An arginine on a short helix of the target, beside a run of serines, offers a binder both a positive charge and hydrogen-bond donors. The target is an Fe-S metabolism associated domain-containing protein from Pseudidiomarina, and its partner here is a helical minibinder of 72 residues.

Target sequence: MGGREQRMRFLVQQAATLPTFSAVERDMAQEVFGCEARVWLLLNLRPDDTAEDSIEVRFDSESRVVKGLLALIQQAVDGASAQQVADYDLDAHLAALGLTDFVSSSRRNGLRAAVTLLKESAARPG

Starting binder: MELLELLRRLVASTTEIIGQPLTPEQVEAVAEEALRLIREGRSPKQIAAAVADSREIYDAYIDQFEYVIKQQ

Here is the predicted structure of the unmutated complex.
Amino acid sequence: MGGREQRMRFLVQQAATLPTFSAVERDMAQEVFGCEARVWLLLNLRPDDTAEDSIEVRFDSESRVVKGLLALIQQAVDGASAQQVADYDLDAHLAALGLTDFVSSSRRNGLRAAVTLLKESAARPG
Amino acid sequence: MELLELLRRLVASTTEIIGQPLTPEQVEAVAEEALRLIREGRSPKQIAAAVADSREIYDAYIDQFEYVIKQQ
Repeated sequence: MGGREQRMRFLVQQAATLPTFSAVERDMAQEVFGCEARVWLLLNLRPDDTAEDSIEVRFDSESRVVKGLLALIQQAVDGASAQQVADYDLDAHLAALGLTDFVSSSRRNGLRAAVTLLKESAARPG
Repeated sequence: MELLELLRRLVASTTEIIGQPLTPEQVEAVAEEALRLIREGRSPKQIAAAVADSREIYDAYIDQFEYVIKQQ
């Protein structure tokens, strides 16, 4: 019981590290389909020939618990190469943080949808 | 620990952390209704929809009620 309260507080704290998207940013962002709470992704390729795979990743959500989970994903992949994004393993990451049992099946599926969109966007042909 | 007590604690902590705290009487009412719905075999989403006062609380309750159900 205390472990779940602490994990929820941790996620809400992580959410506070992500700036809320402006209305313009939300209009430009891709929305993740299949999530109970609304989730937005902004992804930009950095113009750098020596690091042409470098990717800026920003997430937002209306749910602080969801946003906290997205902050952890963002922290893992922001500034990464396209290959590093392709190799990102959500389930392994949640397990390493002790969050596997915290999230519902529905939440995990929504996070998988967010990661799928991230990986598809990072792998753009050009 | 009794299922109702687990529900009371999860309801109270969830609403407090989200910044929409309930009174002790409201926590009890939500926990008892959630228990009744769990015993009827309702899904986490159905239970959350029945007892949540806001979209953010609804969303957070889904995780908590699935956890409680899996403990059974």

Every structure, and whether binding rises or falls, is a computed prediction that no measurement has confirmed. Each variant makes one substitution in the reference, meaning the best binder so far.

## Variant 1: Glu66

Problem: Good or bad for binding: p.Glu66Gly? In binder helix 4, Glu66 rests against target Ser104 and hydrogen-bonds to the Ser105 backbone.

Solution: Bad, by a large predicted margin. The variant cannot be placed reliably on the target. Glycine removes the side chain that meets the serines, and its flexibility may also weaken the helix.

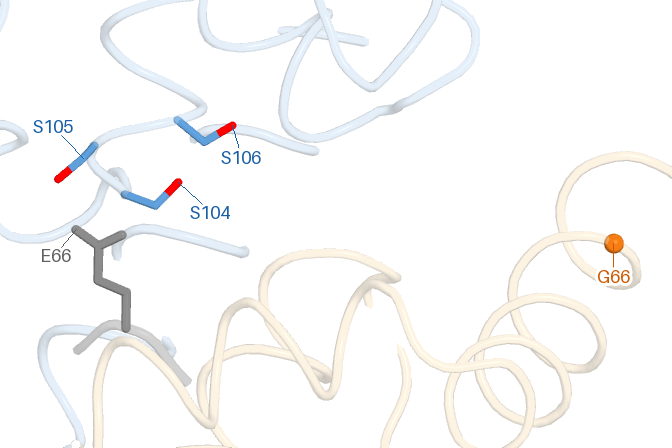
Binder p.Glu66Gly on the earlier pose, with the old residue gray, the new one orange and target Ser104, Ser105 and Ser106 blue. Each close-up shows one of several predicted models, with close polar atoms joined by dashes; the discussion ignores those that don't recur across predictions.

## Variant 2: Glu56

Problem: Could p.Glu56Gly boost affinity? This helix 4 glutamate lies against target Ser63 and Arg64, forming a salt bridge with the arginine and a hydrogen bond to its backbone.

Solution: No, it is predicted to reduce binding. Gly56 has no lasting contact. Binder Gln64 settles against target Arg4 and Met8 while binder Ile18 leaves Met8, an exchange that apparently cannot replace the lost hold on Arg64.

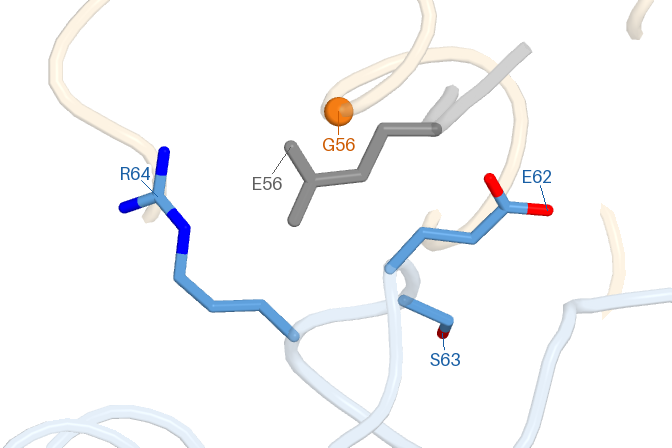
Binder p.Glu56Gly beside target Glu62, Ser63 and Arg64.

## Variant 3: Asp59

Problem: Any binding benefit from p.Asp59Ser? Asp59, in helix 4, hydrogen-bonds to target Ser63 and holds target Arg107 through a salt bridge and a backbone hydrogen bond.

Solution: Yes, a predicted benefit, and this becomes the reference. Serine keeps the backbone bond, trades the salt bridge for a hydrogen bond and lets go of Ser63. Binder Leu6 gains contact with target Met1, and binder Ile18 loses target Met8. A small neutral group may suit this spot because acidic target Glu36 is also near.

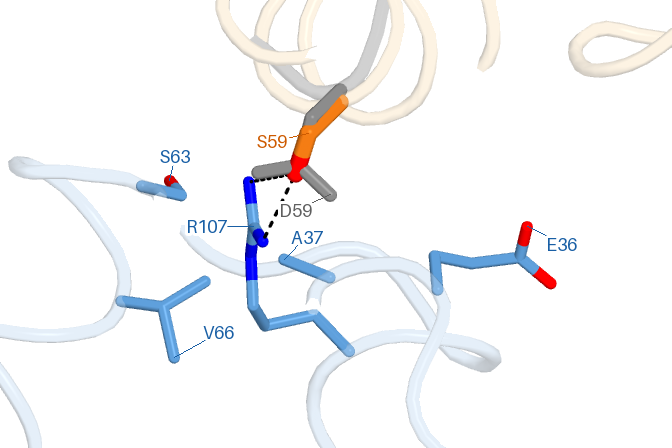
Binder p.Asp59Ser among target Glu36, Ala37, Ser63, Val66 and Arg107.

## Variant 4: Val30

Problem: Good or bad for binding: p.Val30Ala? Val30, in helix 2, makes no consistent contact with the target.

Solution: Good, by prediction, so Ala30 joins Ser59 in the reference. Alanine makes no consistent contact either, leaving the gain unexplained by the interface. Its greater preference for helices might help the fold.

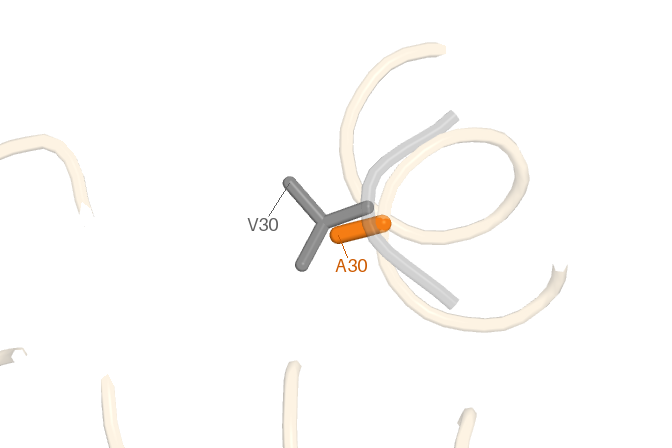
Binder p.Val30Ala, with no target residue near enough to draw.

## Variant 5: Glu66

Problem: Could p.Glu66Ile strengthen binding? In the current reference, Glu66 touches target Ser104 and hydrogen-bonds to both the backbone and side chain of Ser105.

Solution: No, predicted binding falls sharply, and no dependable pose emerges. Isoleucine offers bulk, but its side chain cannot accept hydrogen bonds, which suggests that filling the space is not enough.

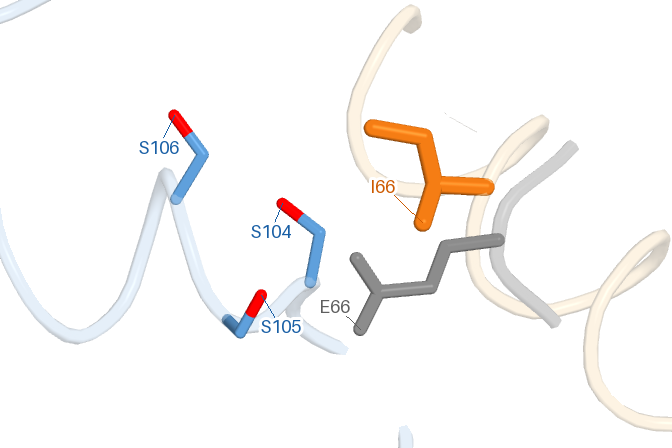
Binder p.Glu66Ile on the earlier pose, near target Ser104, Ser105 and Ser106.

## Variant 6: Ser59

Problem: Any binding benefit from p.Ser59Ala? Ser59 hydrogen-bonds to target Arg107 through both its backbone and its hydroxyl.

Solution: None. It is a predicted liability, and serine stays. Alanine retains only the backbone bond, and binder Ile17 loses touch with target Val12. Serine's advantage therefore seems to involve its hydroxyl as well as its small size.

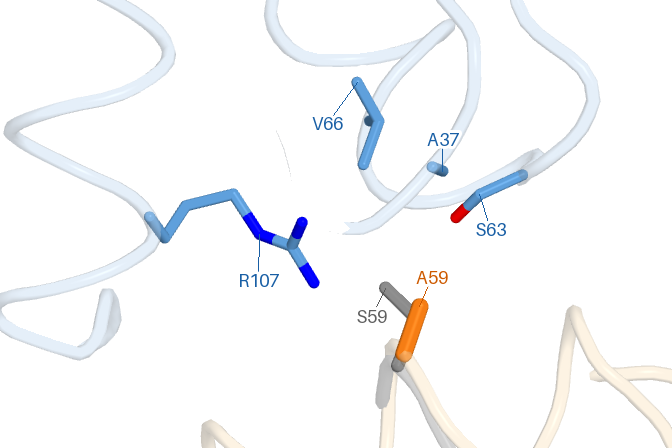
Binder p.Ser59Ala among target Ala37, Ser63, Val66 and Arg107.

## Variant 7: Ile18

Problem: Good or bad for binding: p.Ile18Leu? Ile18, in helix 1, holds target Arg64 only through a backbone hydrogen bond.

Solution: Good, as modelled, and Leu18 is carried forward. The bond remains, and the side chain now nestles against Arg64. Leucine branches farther from the backbone than isoleucine, which probably helps it reach the arginine.

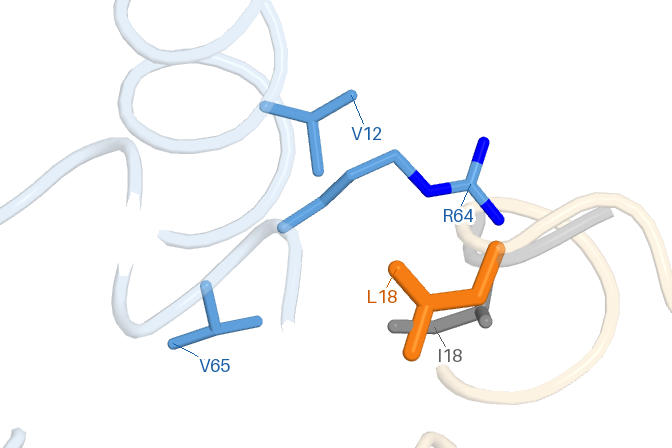
Binder p.Ile18Leu beside target Val12, Arg64 and Val65.

## Variant 8: Gln64

Problem: Could p.Gln64Leu boost affinity? Binder Gln64, in helix 4, hydrogen-bonds to target Arg4 and leans on target Met8.

Solution: No, binding is expected to drop steeply. Leucine only grazes Arg4, although binder Leu18 now reaches Met8. The likely cost is the amide, which can accept a hydrogen bond from arginine where a hydrocarbon cannot.

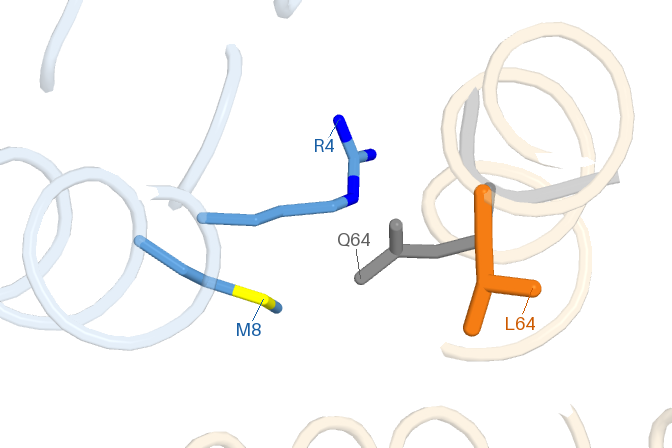
Binder p.Gln64Leu with target Arg4 and Met8.

## Variant 9: Lys45

Problem: Any binding benefit from p.Lys45Asn? Lys45, in helix 3, lies against target Glu36 and forms a salt bridge with it.

Solution: No real benefit or harm is predicted, so the reference keeps lysine. Asn45 has no persistent contact, but binder Ser59 gains a hydrogen bond to Glu36. That may compensate, or the salt bridge may be worth little to begin with.

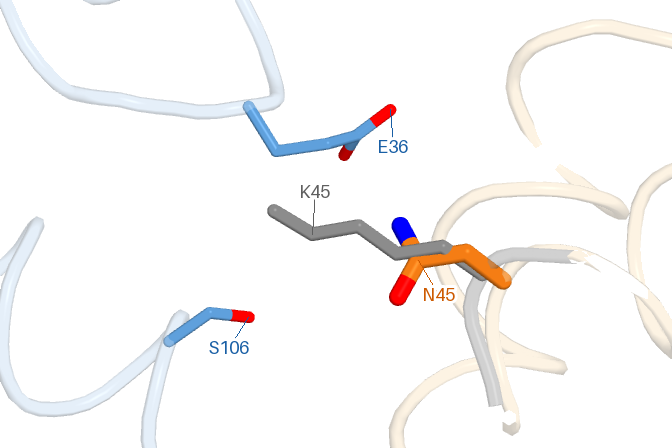
Binder p.Lys45Asn near target Glu36 and Ser106.

## Variant 10: Glu66

Problem: Good or bad for binding: p.Glu66Ile, now that the reference carries Leu18? Glu66 still contacts target Ser104 and hydrogen-bonds to Ser105.

Solution: Bad, with another large predicted loss and no trustworthy pose. The added packing in helix 1 does not appear to offset the missing polar contacts.

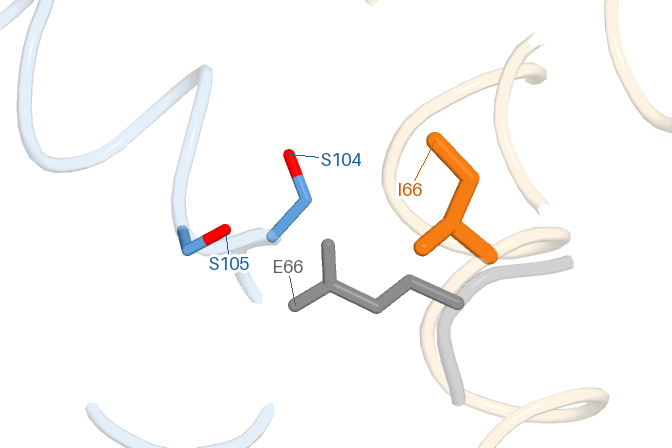
Binder p.Glu66Ile on the earlier pose, beside target Ser104 and Ser105.

## Variant 11: Leu18

Problem: Could p.Leu18Tyr tighten binding? Leu18 meets target Arg64 with its side chain and with a backbone hydrogen bond.

Solution: No, computed binding is far weaker. Tyrosine touches target Val12 and Arg64 but loses the backbone bond. Binder Glu56 also loses its contact with target Ser63 and its bond to the Arg64 backbone, and binder Ile62 parts from target Glu36. The ring is probably too large to let the neighboring contacts close.

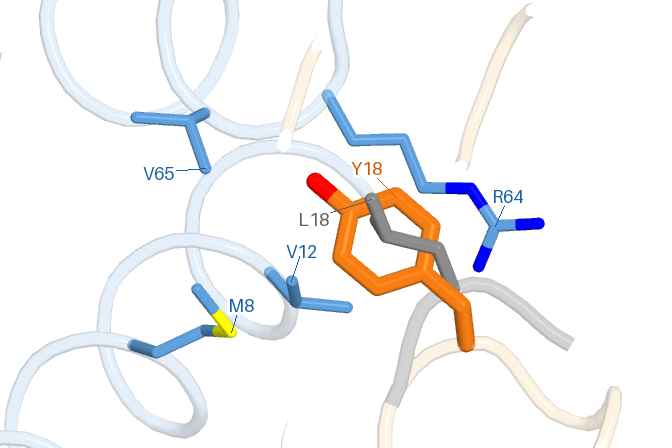
Binder p.Leu18Tyr among target Met8, Val12, Arg64 and Val65.

## Variant 12: Glu66

Problem: Any binding benefit from p.Glu66Lys? This reverses the charge of the side chain that meets target Ser104 and Ser105.

Solution: None. It is a severe predicted liability, and the binder's placement becomes uncertain. Lysine is long and polar but cannot stand in as a hydrogen-bond acceptor, and nearby target Arg107 may repel it.

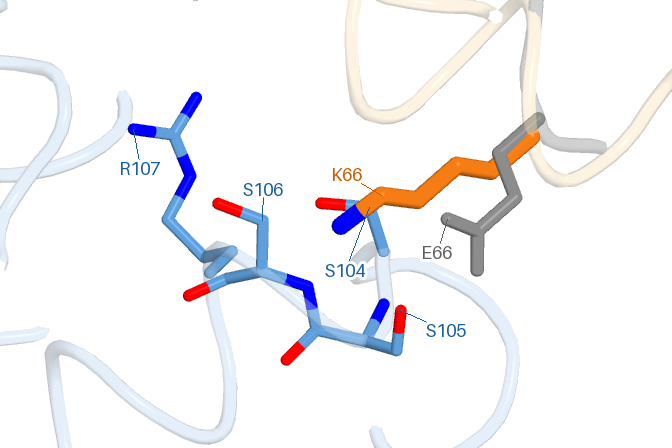
Binder p.Glu66Lys on the earlier pose, with target Ser104, Ser105, Ser106 and Arg107.

## Variant 13: Glu66

Problem: Good or bad for binding: p.Glu66Phe? An aromatic ring replaces the carboxylate that sits by target Ser104 and bonds to Ser105.

Solution: Bad, with a large computed loss. The binder shifts on the target, and Phe66 finds no stable contact. As with glycine, isoleucine and lysine, the missing hydrogen-bond acceptor is a plausible cause.

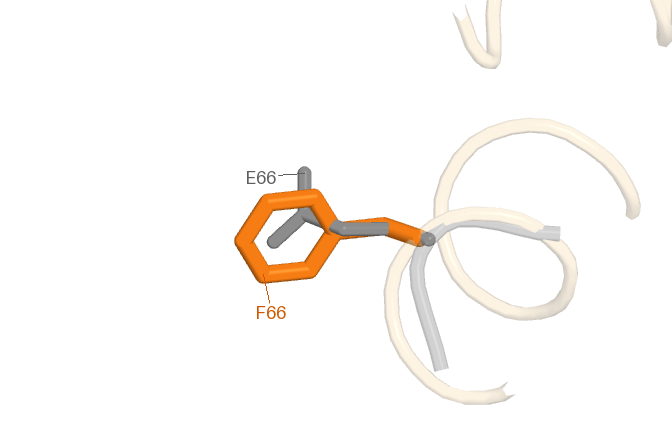
Binder p.Glu66Phe, with the old binder laid onto the new pose and no target residue near enough to draw.

## Variant 14: Tyr58

Problem: Could p.Tyr58Asn boost affinity? Tyr58, in helix 4, only brushes target Glu36.

Solution: No, it is predicted to reduce binding greatly, and no convincing pose is found. So slight a contact does not explain the loss. The ring may support the binder's own fold, and asparagine is a poor helix former.

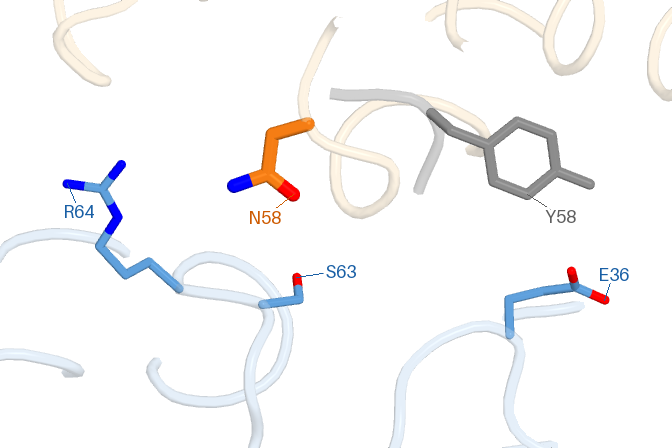
Binder p.Tyr58Asn on the earlier pose, near target Glu36, Ser63 and Arg64.

## Variant 15: Leu18

Problem: Any binding benefit from p.Leu18Val? Leu18 rests on target Arg64 and makes a backbone hydrogen bond to it.

Solution: None. It is a major predicted liability. Valine keeps the bond but loses the packing. It branches close to the backbone like isoleucine and is shorter still, so it probably cannot span the gap.

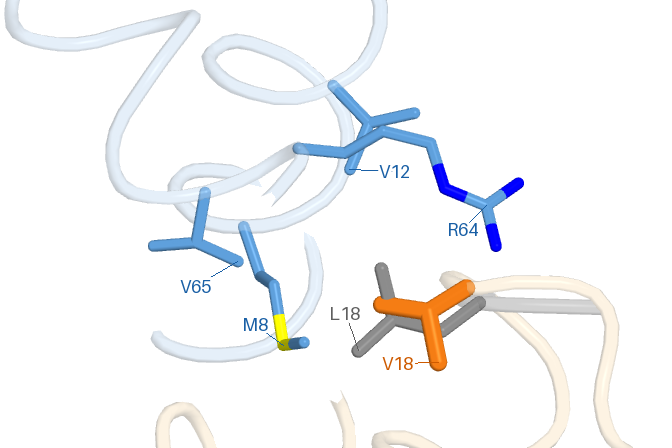
Binder p.Leu18Val among target Met8, Val12, Arg64 and Val65.

## Variant 16: Arg55

Problem: Good or bad for binding: p.Arg55Tyr? Arg55, in helix 4, bonds to the backbone of target Glu36 in the starting design, but in the reference it merely skims target Glu62.

Solution: Bad, with far weaker predicted binding and no reliable placement. The reference's contacts do not account for this. A positive charge near the target's glutamates may help, or tyrosine may fit poorly.

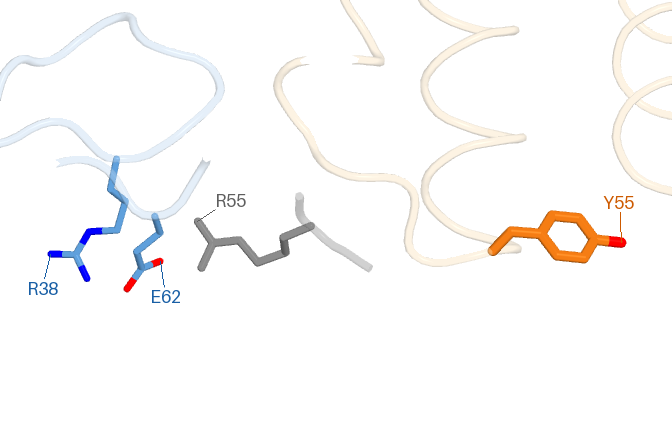
Binder p.Arg55Tyr on the earlier pose, beside target Arg38 and Glu62.

## Variant 17: Arg9

Problem: Could p.Arg9Met improve binding? Binder Arg9, in helix 1, makes only glancing contact with target Met1.

Solution: No, predicted binding falls a long way, and the pose is left in doubt. Here too the contacts offer little explanation. Losing an exposed charge might disturb the binder's own surface interactions.

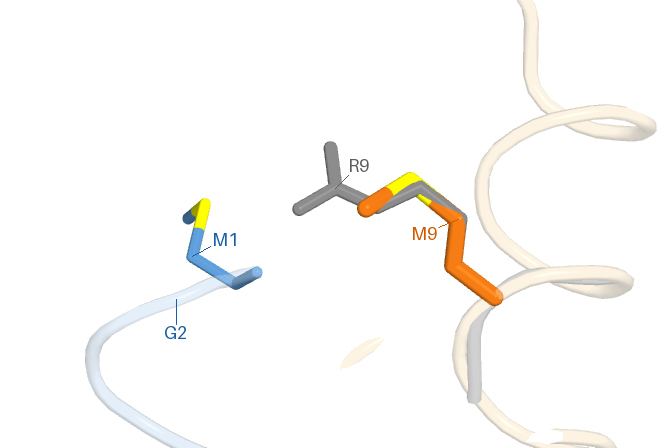
Binder p.Arg9Met on the earlier pose, near target Met1 and Gly2.

## What the target wants

The best design combines p.Asp59Ser, p.Val30Ala and p.Ile18Leu. It is predicted to bind far better than the starting binder, and its interface is modelled with confidence.

Final binder: MELLELLRRLVASTTEILGQPLTPEQVEAAAEEALRLIREGRSPKQIAAAVADSREIYSAYIDQFEYVIKQQ

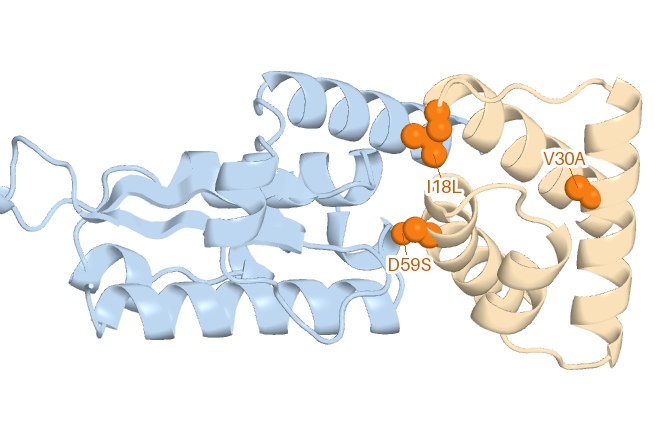
The whole final complex, with the target pale blue, the binder pale orange and the side chains that differ from the start as orange spheres.

The predictions favor a largely polar face on binder helix 4: glutamate at 56 for target Arg64, serine at 59 for target Arg107, glutamine at 64 for target Arg4, and glutamate at 66 for target Ser104 and Ser105. On helix 1 they favor leucine at 18, which seems long enough to reach target Arg64 without crowding the interface. Away from the target, they prefer alanine to valine at 30.

Other contacts look important but are untested by substitution. Binder Asp63 links target Arg4, Ser104 and Arg107, binder Ile17 lies across target Glu5, Met8, Arg9 and Val12, and binder Glu16 pairs with target Arg9.

In the binder, the predictions argue against removing the hydrogen-bonding side chains at 56, 59, 64 and 66, and against a shorter or aromatic residue at 18. Lys45 can give way to asparagine at little predicted cost despite its salt bridge, whereas the predictions favor keeping Arg9, Arg55 and Tyr58, however lightly they touch the target.